Q: What is the target, and where is its site?

A: It is MraZ, a bacterial transcriptional regulator. The site is a largely hydrophobic surface formed by helices and neighbouring loops and strands. All structures and outcomes here are computed, and none has been measured.

Q: The target sequence is: MFRGSFEHAIDDKGRLSIPARYREILKRRRERELILVDPLFDACIVAYPIKAWQQIEQNLLSHGNSDRKFREYARLISAHAVESTVDSQGRILIPPQLREKADLRRDVVIVGVLDKIEIWNRERWTSFCAQERDPEDYAGKLAELGIRV

The starting design, a 70-residue minibinder, is: SSEAKEEFIEFLERDFEDSPQMQEALEEFRESSSEELLFRIFMASVLRFSSNGQEIFSEFMSLFHKFENS

Predicted starting complex, target first:
Amino acid sequence: MFRGSFEHAIDDKGRLSIPARYREILKRRRERELILVDPLFDACIVAYPIKAWQQIEQNLLSHGNSDRKFREYARLISAHAVESTVDSQGRILIPPQLREKADLRRDVVIVGVLDKIEIWNRERWTSFCAQERDPEDYAGKLAELGIRV
Amino acid sequence: SSEAKEEFIEFLERDFEDSPQMQEALEEFRESSSEELLFRIFMASVLRFSSNGQEIFSEFMSLFHKFENS
């Protein structure tokens, strides 16, 4: 499981080092690929290990039926996924379109969320965490991190 | 039917209380059944509920199918 948060930087070519602890997890699982997606309504990019993404696909398939709209949507979801391989230096490339959508600049925070990794603009992440001073917002922060309360 | 649509929207409103952007999208969808907006709502829901990987994802899918078949 991926846990914690790490301040990292994206280089001039759009590459981001994966935290060494996360690389150890991926290596033990024999995984070199992350699936990058725009989660659409969150201010981050989500990176799924290939096996975690395959589980999302299996969930879709297990609920698939003759519904044409469902099959069209499942196809579109798969087409929005961008595969990025962890290179020999432990880095991934984040495509420009994804960096623009999440306002990913040089300074980012990499957050482990159990079976997935989130990549945040550092300033946006800092603002998100500052909202925890309001106890009523705490459950909301857990839900955005994929933790159901 | 309009009942099935409202049931689908209300389910998502509860599970996305932390997302002003989703709340706005759901309200817009309530008023204008845009297909592009429905896809965005659907995709965001799949990504959120698939991390739970069980009963809530099945409930979401059941409500989606009920809405689409009504």

How do they meet?

A: The binder's third helix lies across the target's Leu40, Phe41, Leu60, Tyr73 and Ile77. Its second helix also touches Phe41, and its fourth runs past the target's His63, Lys69 and Phe70.

Q: What does the binder swap L47M do?

A: It is predicted to be harmless, but no gain, so the starting design stays. Leu47, in the third helix, rests against the target's Pro39, Tyr48 and Trp53. Methionine trades Trp53 for the target's Val37 and Val46, suggesting that this hydrophobic patch accepts either shape.

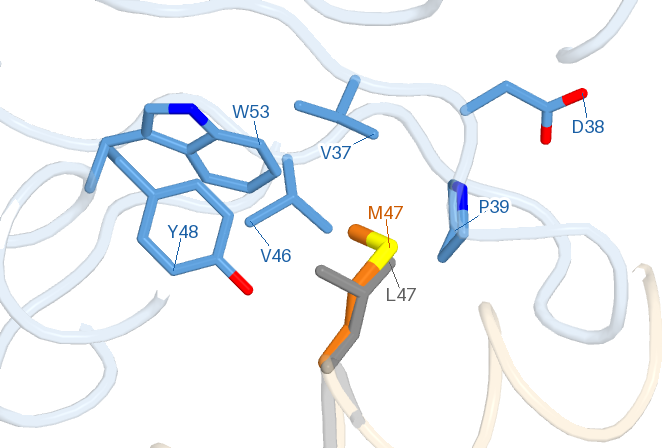
L47M near the target's Pro39, Tyr48 and Trp53, with the old side chain gray, the new one orange and target residues blue. Dashes in these pictures mark polar contacts in a single prediction; some don't hold up in repeat predictions, and the text doesn't count them.

Q: How about L38Q/R40K/M43A, all in the third helix?

A: This mutant performs about the same in silico and is not kept. Gln38 adds a hydrogen bond to the target's Tyr73, and Lys40 touches the target's Leu40 and Phe41 as arginine does. Ala43 keeps the target's Ile77 but loses Leu40 and His80. Gains and losses may cancel.

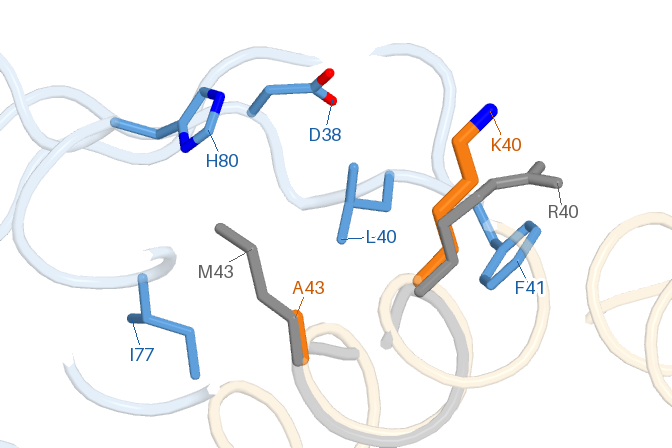
M43A and R40K with the target's Leu40, Phe41, Ile77 and His80.

Q: And S58D, in the fourth helix?

A: It is expected neither to help nor to hurt, and Ser58 stays. Serine hydrogen-bonds to the target's His63, whereas aspartate only touches it, so that bond seems dispensable.

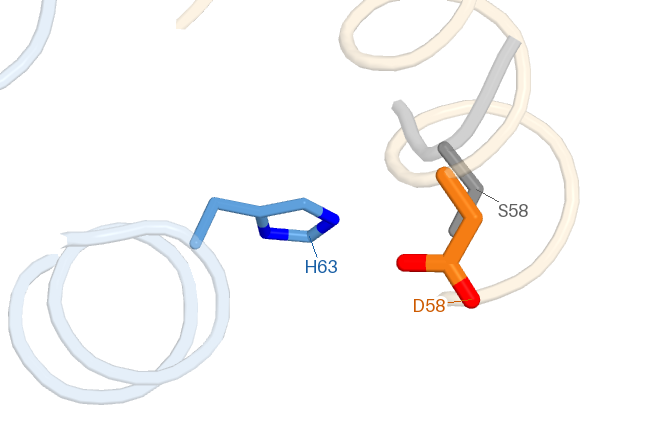
S58D beside the target's His63.

Q: What happens with R48D?

A: The swap is predicted to be harmful. Neither residue at this third-helix position holds a lasting contact with the target, so contacts do not explain it. Reversing the charge near the target's Glu144 may be unfavourable.

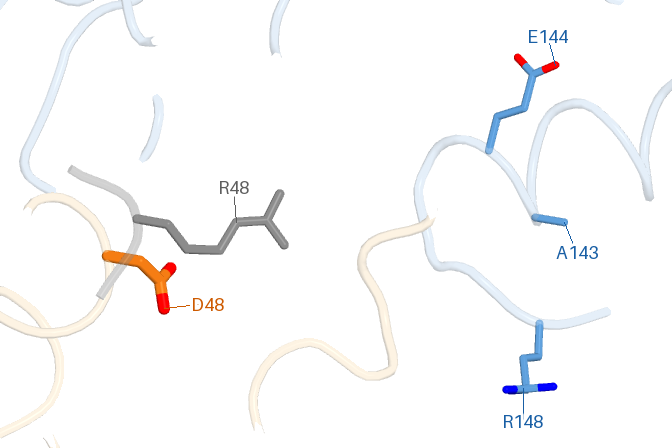
R48D with the target's Ala143, Glu144 and Arg148.

Q: What about H65A?

A: Predicted binding is essentially unchanged, and His65 stays. This fourth-helix histidine hydrogen-bonds to the backbone of the target's His63 and touches Asp67 and Phe70. Alanine gives all that up, so these contacts apparently contribute little.

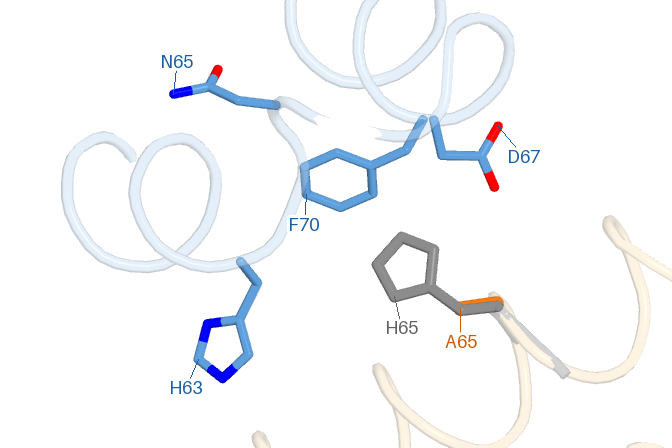
H65A with the target's His63, Asp67 and Phe70.

Q: How does L38Q/S51L/E68Q fare?

A: It outperforms the starting design in silico and becomes the best design so far. Ser51, in the loop after the third helix, only grazes the target's Asp115 and Lys116, while Leu51 settles against Tyr48, Gln55 and Ile56. Gln38 adds a hydrogen bond to the target's Tyr73, and the backbone of the binder's Ser50 gains one to Asn59. Gln68 still touches the target's Lys69 but loses the salt bridge. Leucine covering more hydrophobic surface is a plausible cause, though no swap is isolated.

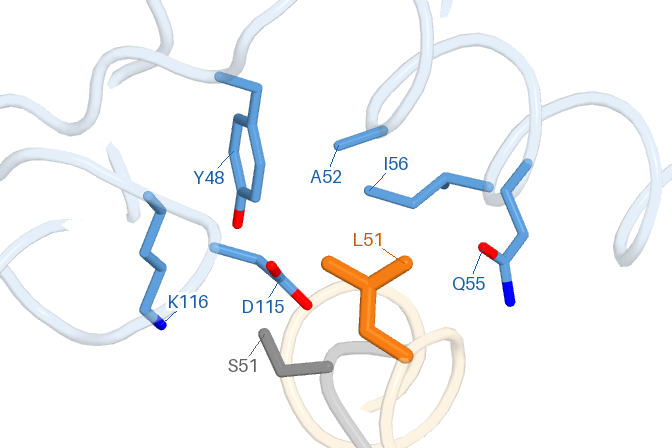
S51L with the target's Tyr48, Gln55, Ile56, Asp115 and Lys116.

Q: With those swaps carried forward, what does A25L do?

A: It is expected to hurt. Ala25, in the second helix, sits against the target's Phe41. Leucine loses that contact, and the binder's Arg40 and Ile41 lose the ring too. The larger side chain probably crowds the space that holds it.

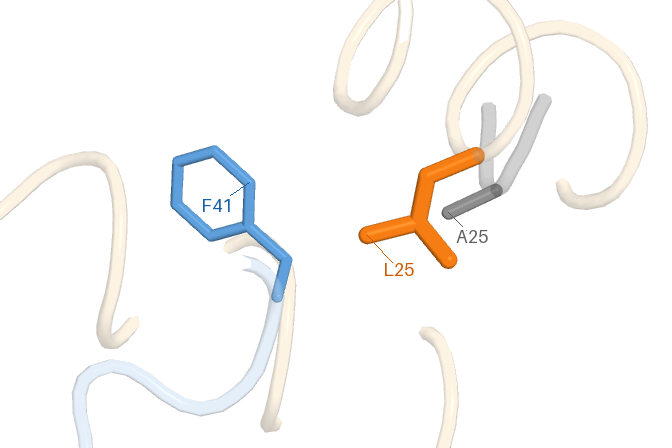
A25L beside the target's Phe41.

Q: What about R40K alone?

A: This swap is predicted to be harmless, with no benefit, so Arg40 remains. Both side chains lie along the target's Leu40 and Phe41, presumably using their long hydrocarbon stems in much the same way.

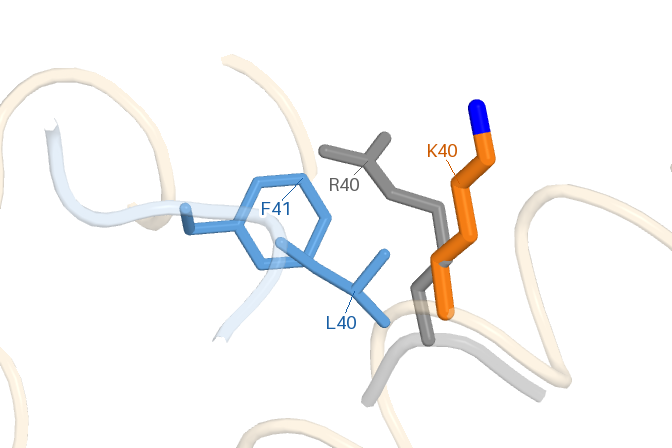
R40K with the target's Leu40 and Phe41.

Q: And Q38W?

A: The mutant is a poorer predicted binder than the best design so far. Like glutamine, tryptophan touches the target's Tyr73 and hydrogen-bonds to it, so the contacts leave the drop unexplained. Its bulky, rigid ring may fit less comfortably.

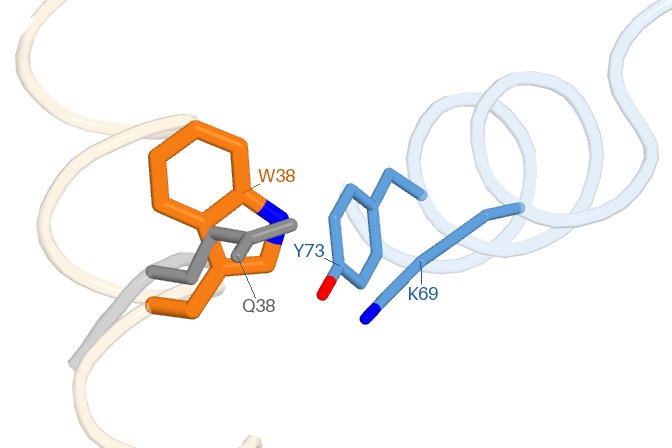
Q38W with the target's Lys69 and Tyr73.

Q: What does S58I do?

A: It makes no real difference in silico and is not adopted. Isoleucine touches the target's His63 without serine's hydrogen bond. With acidic and hydrophobic replacements both tolerated, this position looks permissive.

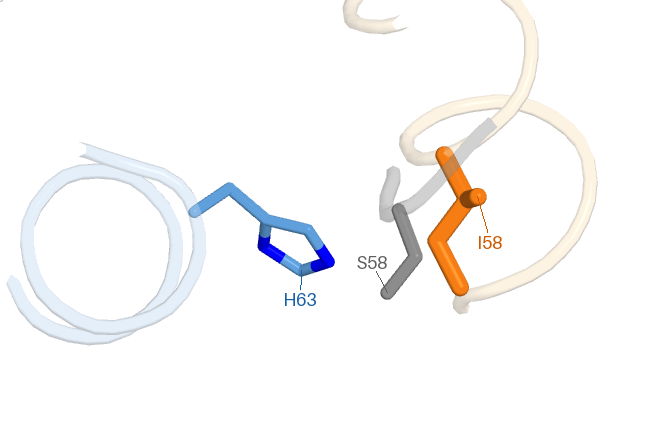
S58I beside the target's His63.

Q: How does E35A/Q38R/L47A turn out?

A: It is predicted to be very harmful, and the binder cannot be placed reliably on the target. The swaps remove Glu35's salt bridge to the target's Lys69 and hydrogen bond to Tyr73, replace Gln38 with a positive residue near that lysine, and take away the leucine that meets the target's Tyr48 and Trp53. Any of these could matter, and their effects cannot be separated.

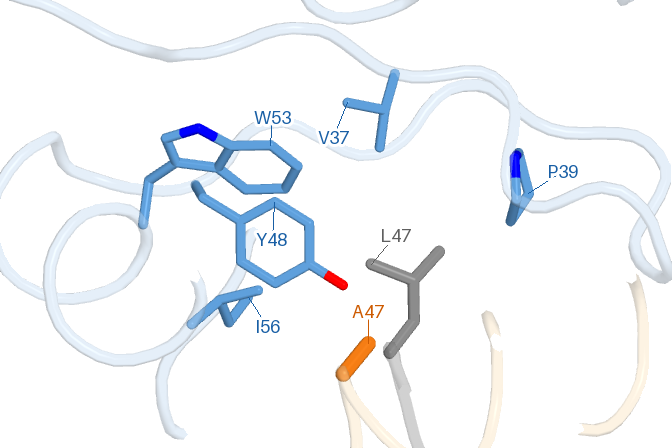
L47A with the target's Pro39, Tyr48, Trp53 and Ile56.

Q: What about F42A?

A: It underperforms in silico. Phe42, in the third helix, nestles among the target's Leu60, Phe70, Tyr73 and Ile77, whereas alanine reaches only Tyr73. The binder's Glu35 also loses its hydrogen bond to that tyrosine, and its Ser50 gains bonds to the target's Gln55 and Asn59. These apparently cannot make up for an emptied hydrophobic pocket.

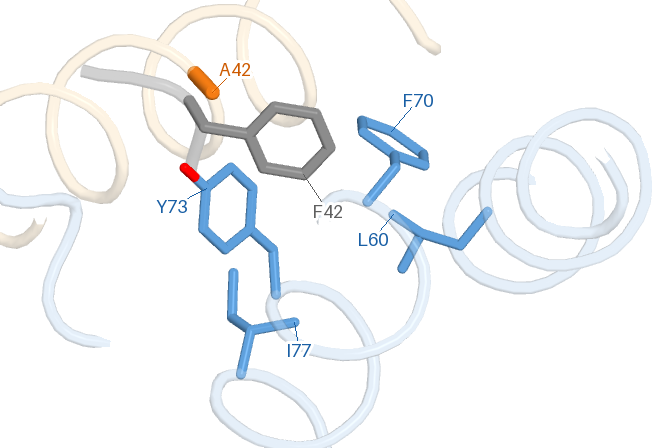
F42A with the target's Leu60, Phe70, Tyr73 and Ile77.

Q: And S19N/R40F/F42Y?

A: This is a far poorer predicted binder, with no trustworthy placement from which to read new contacts. Tyr42 might force a hydroxyl into the hydrophobic pocket, and Phe40 might crowd the target's Leu40 and Phe41. Asn19 replaces a loop serine that only brushes the target's Phe41. No single swap can be blamed.

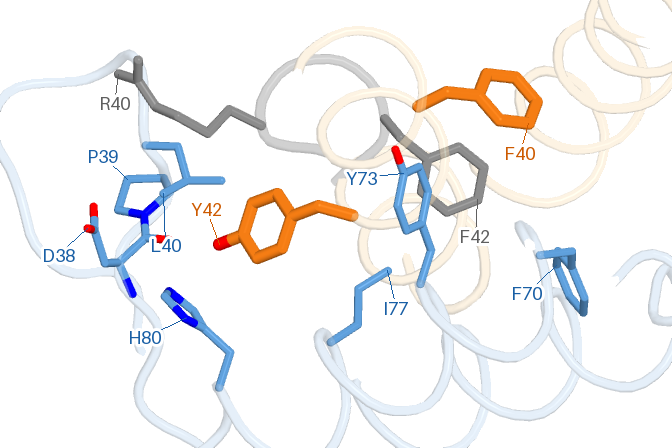
F42Y and R40F, laid onto the earlier design's pose, with the target's Leu40, Phe70, Tyr73 and Ile77.

Q: What does S19A/Q38D/F39I do?

A: It is expected to hurt badly. Ala19 holds no contact, Asp38 loses glutamine's bond to the target's Tyr73, and Ile39 keeps Tyr73 and Leu76 but not phenylalanine's reach to Ile77. The binder's Glu36 takes over the salt bridge to the target's Lys69 from Glu35, which also loses its bond to Tyr73. The third helix seems to shift, though which swap drives this is unclear.

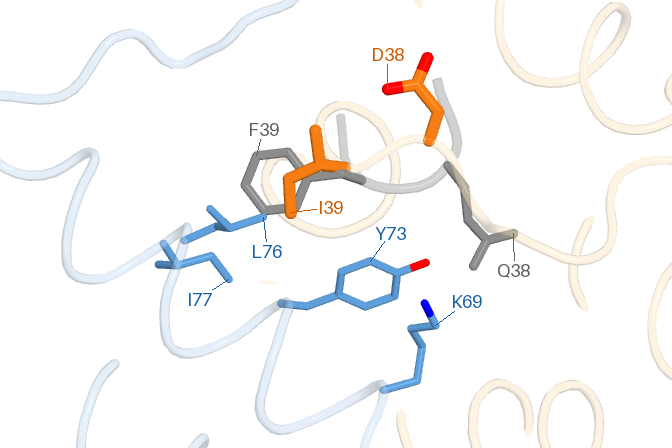
F39I and Q38D with the target's Lys69, Tyr73, Leu76 and Ile77.

Q: How about R40M/M43Y/F57H?

A: The combination is predicted to be harmful. Met40 keeps arginine's contacts. Tyr43 leaves the target's His80, reaches Pro39 and hydrogen-bonds to the backbone of Asp38. His57, in the fourth helix, keeps the target's Asn59 but loses His63. The binder's Ile41, Val46 and Ser50 also lose contacts, so the new bond may come at the cost of a looser fit overall.

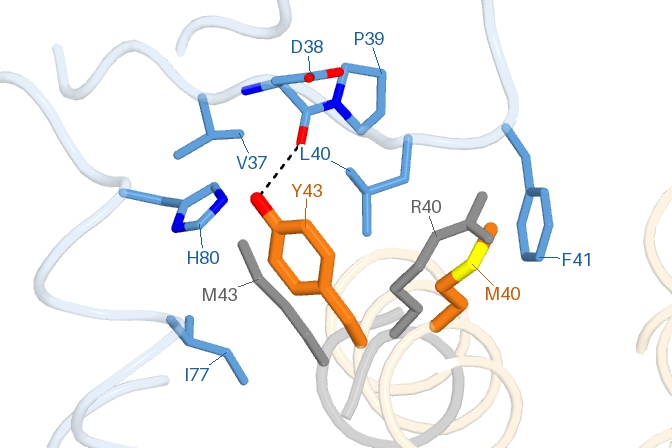
M43Y and R40M with the target's Asp38, Pro39, Leu40, Phe41 and His80.

Q: What happens with S19H?

A: It is a better predicted binder and becomes the best design so far. Where serine, in the loop before the second helix, only skims the target's Phe41, histidine lies against it and hydrogen-bonds to Asp42. A ring with polar nitrogens plausibly suits this pairing of an aromatic and an acidic residue. The binder's Phe57 also gains contact with the target's Leu60.

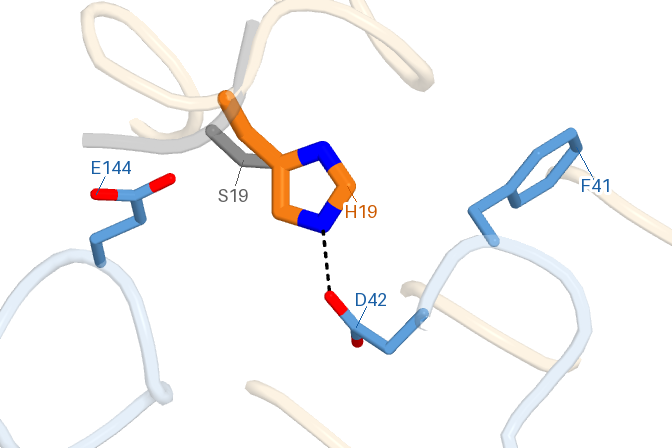
S19H with the target's Phe41, Asp42 and Glu144.

Q: With His19 in place, what does R40K do?

A: It is predicted to be harmless, and Arg40 is retained. Arginine here hydrogen-bonds to the backbone of the target's Leu40. Lysine loses that bond but still touches Leu40 and Phe41, suggesting that the bond adds little.

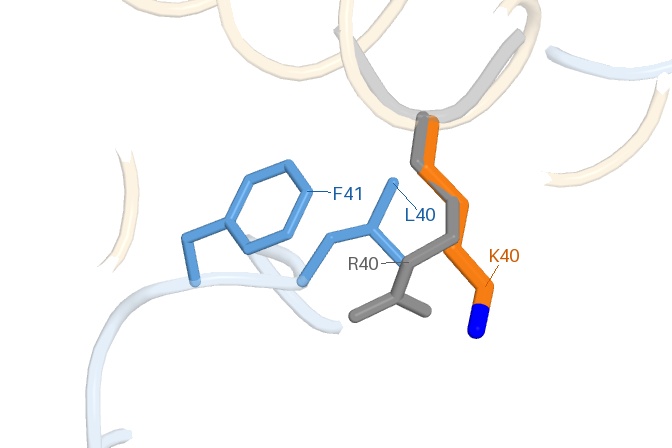
R40K with the target's Leu40 and Phe41.

Q: And M61I?

A: The mutant performs about as well in silico, and Met61 stays. Both residues at this fourth-helix position touch the target's His63 and Phe70. The binder's Phe42 and Phe57 lose the target's Leu60, His65 loses its hydrogen bond, and Phe64 gains the target's Lys69, with no evident net effect.

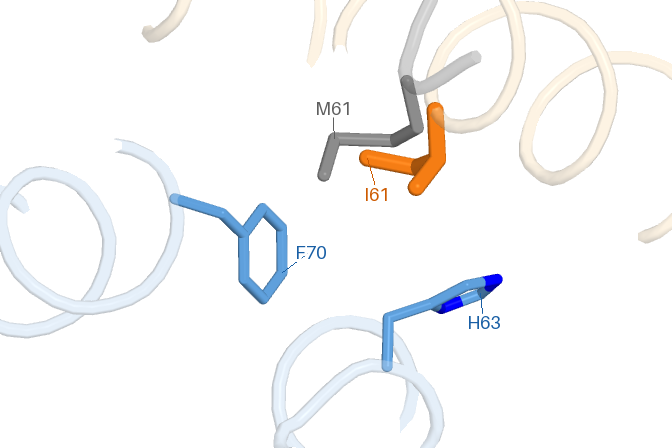
M61I with the target's His63 and Phe70.

Q: Which design is best overall?

A: The one carrying S19H/L38Q/S51L/E68Q. It is a far better predicted binder than the start, and its interface is modelled with confidence. Its sequence is: SSEAKEEFIEFLERDFEDHPQMQEALEEFRESSSEELQFRIFMASVLRFSLNGQEIFSEFMSLFHKFQNS

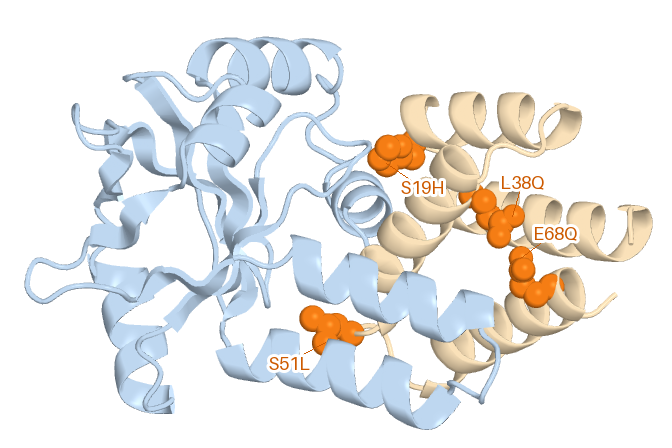
The whole final complex, with the target pale blue, the binder pale orange and side chains that differ from the start as orange spheres.

Q: What does this target want from a binder?

A: The predictions favor a hydrophobic third helix, with phenylalanine at binder position 42 filling the pocket by the target's Leu60, Tyr73 and Ile77, and Phe39 alongside. Leucine or methionine suits position 47, and Leu51, part of a helpful combination, extends the hydrophobic contact over the target's Tyr48 and Ile56.

Around the target's Phe41, they favor a small residue at binder position 25, arginine or lysine at 40, and histidine at 19, which also reaches the target's Asp42. The binder's Glu35 and Gln38 supply polar partners for the target's Lys69 and Tyr73, though their individual worth is unsettled. Binder positions 58, 61 and 65 tolerate the swaps tried.

The predictions argue against shrinking Phe42, enlarging Ala25, or placing tryptophan at 38 or aspartate at 48. Combinations that alter Phe39, Phe42, or Glu35 and Leu47 together fare worst, so those binder residues are best left intact.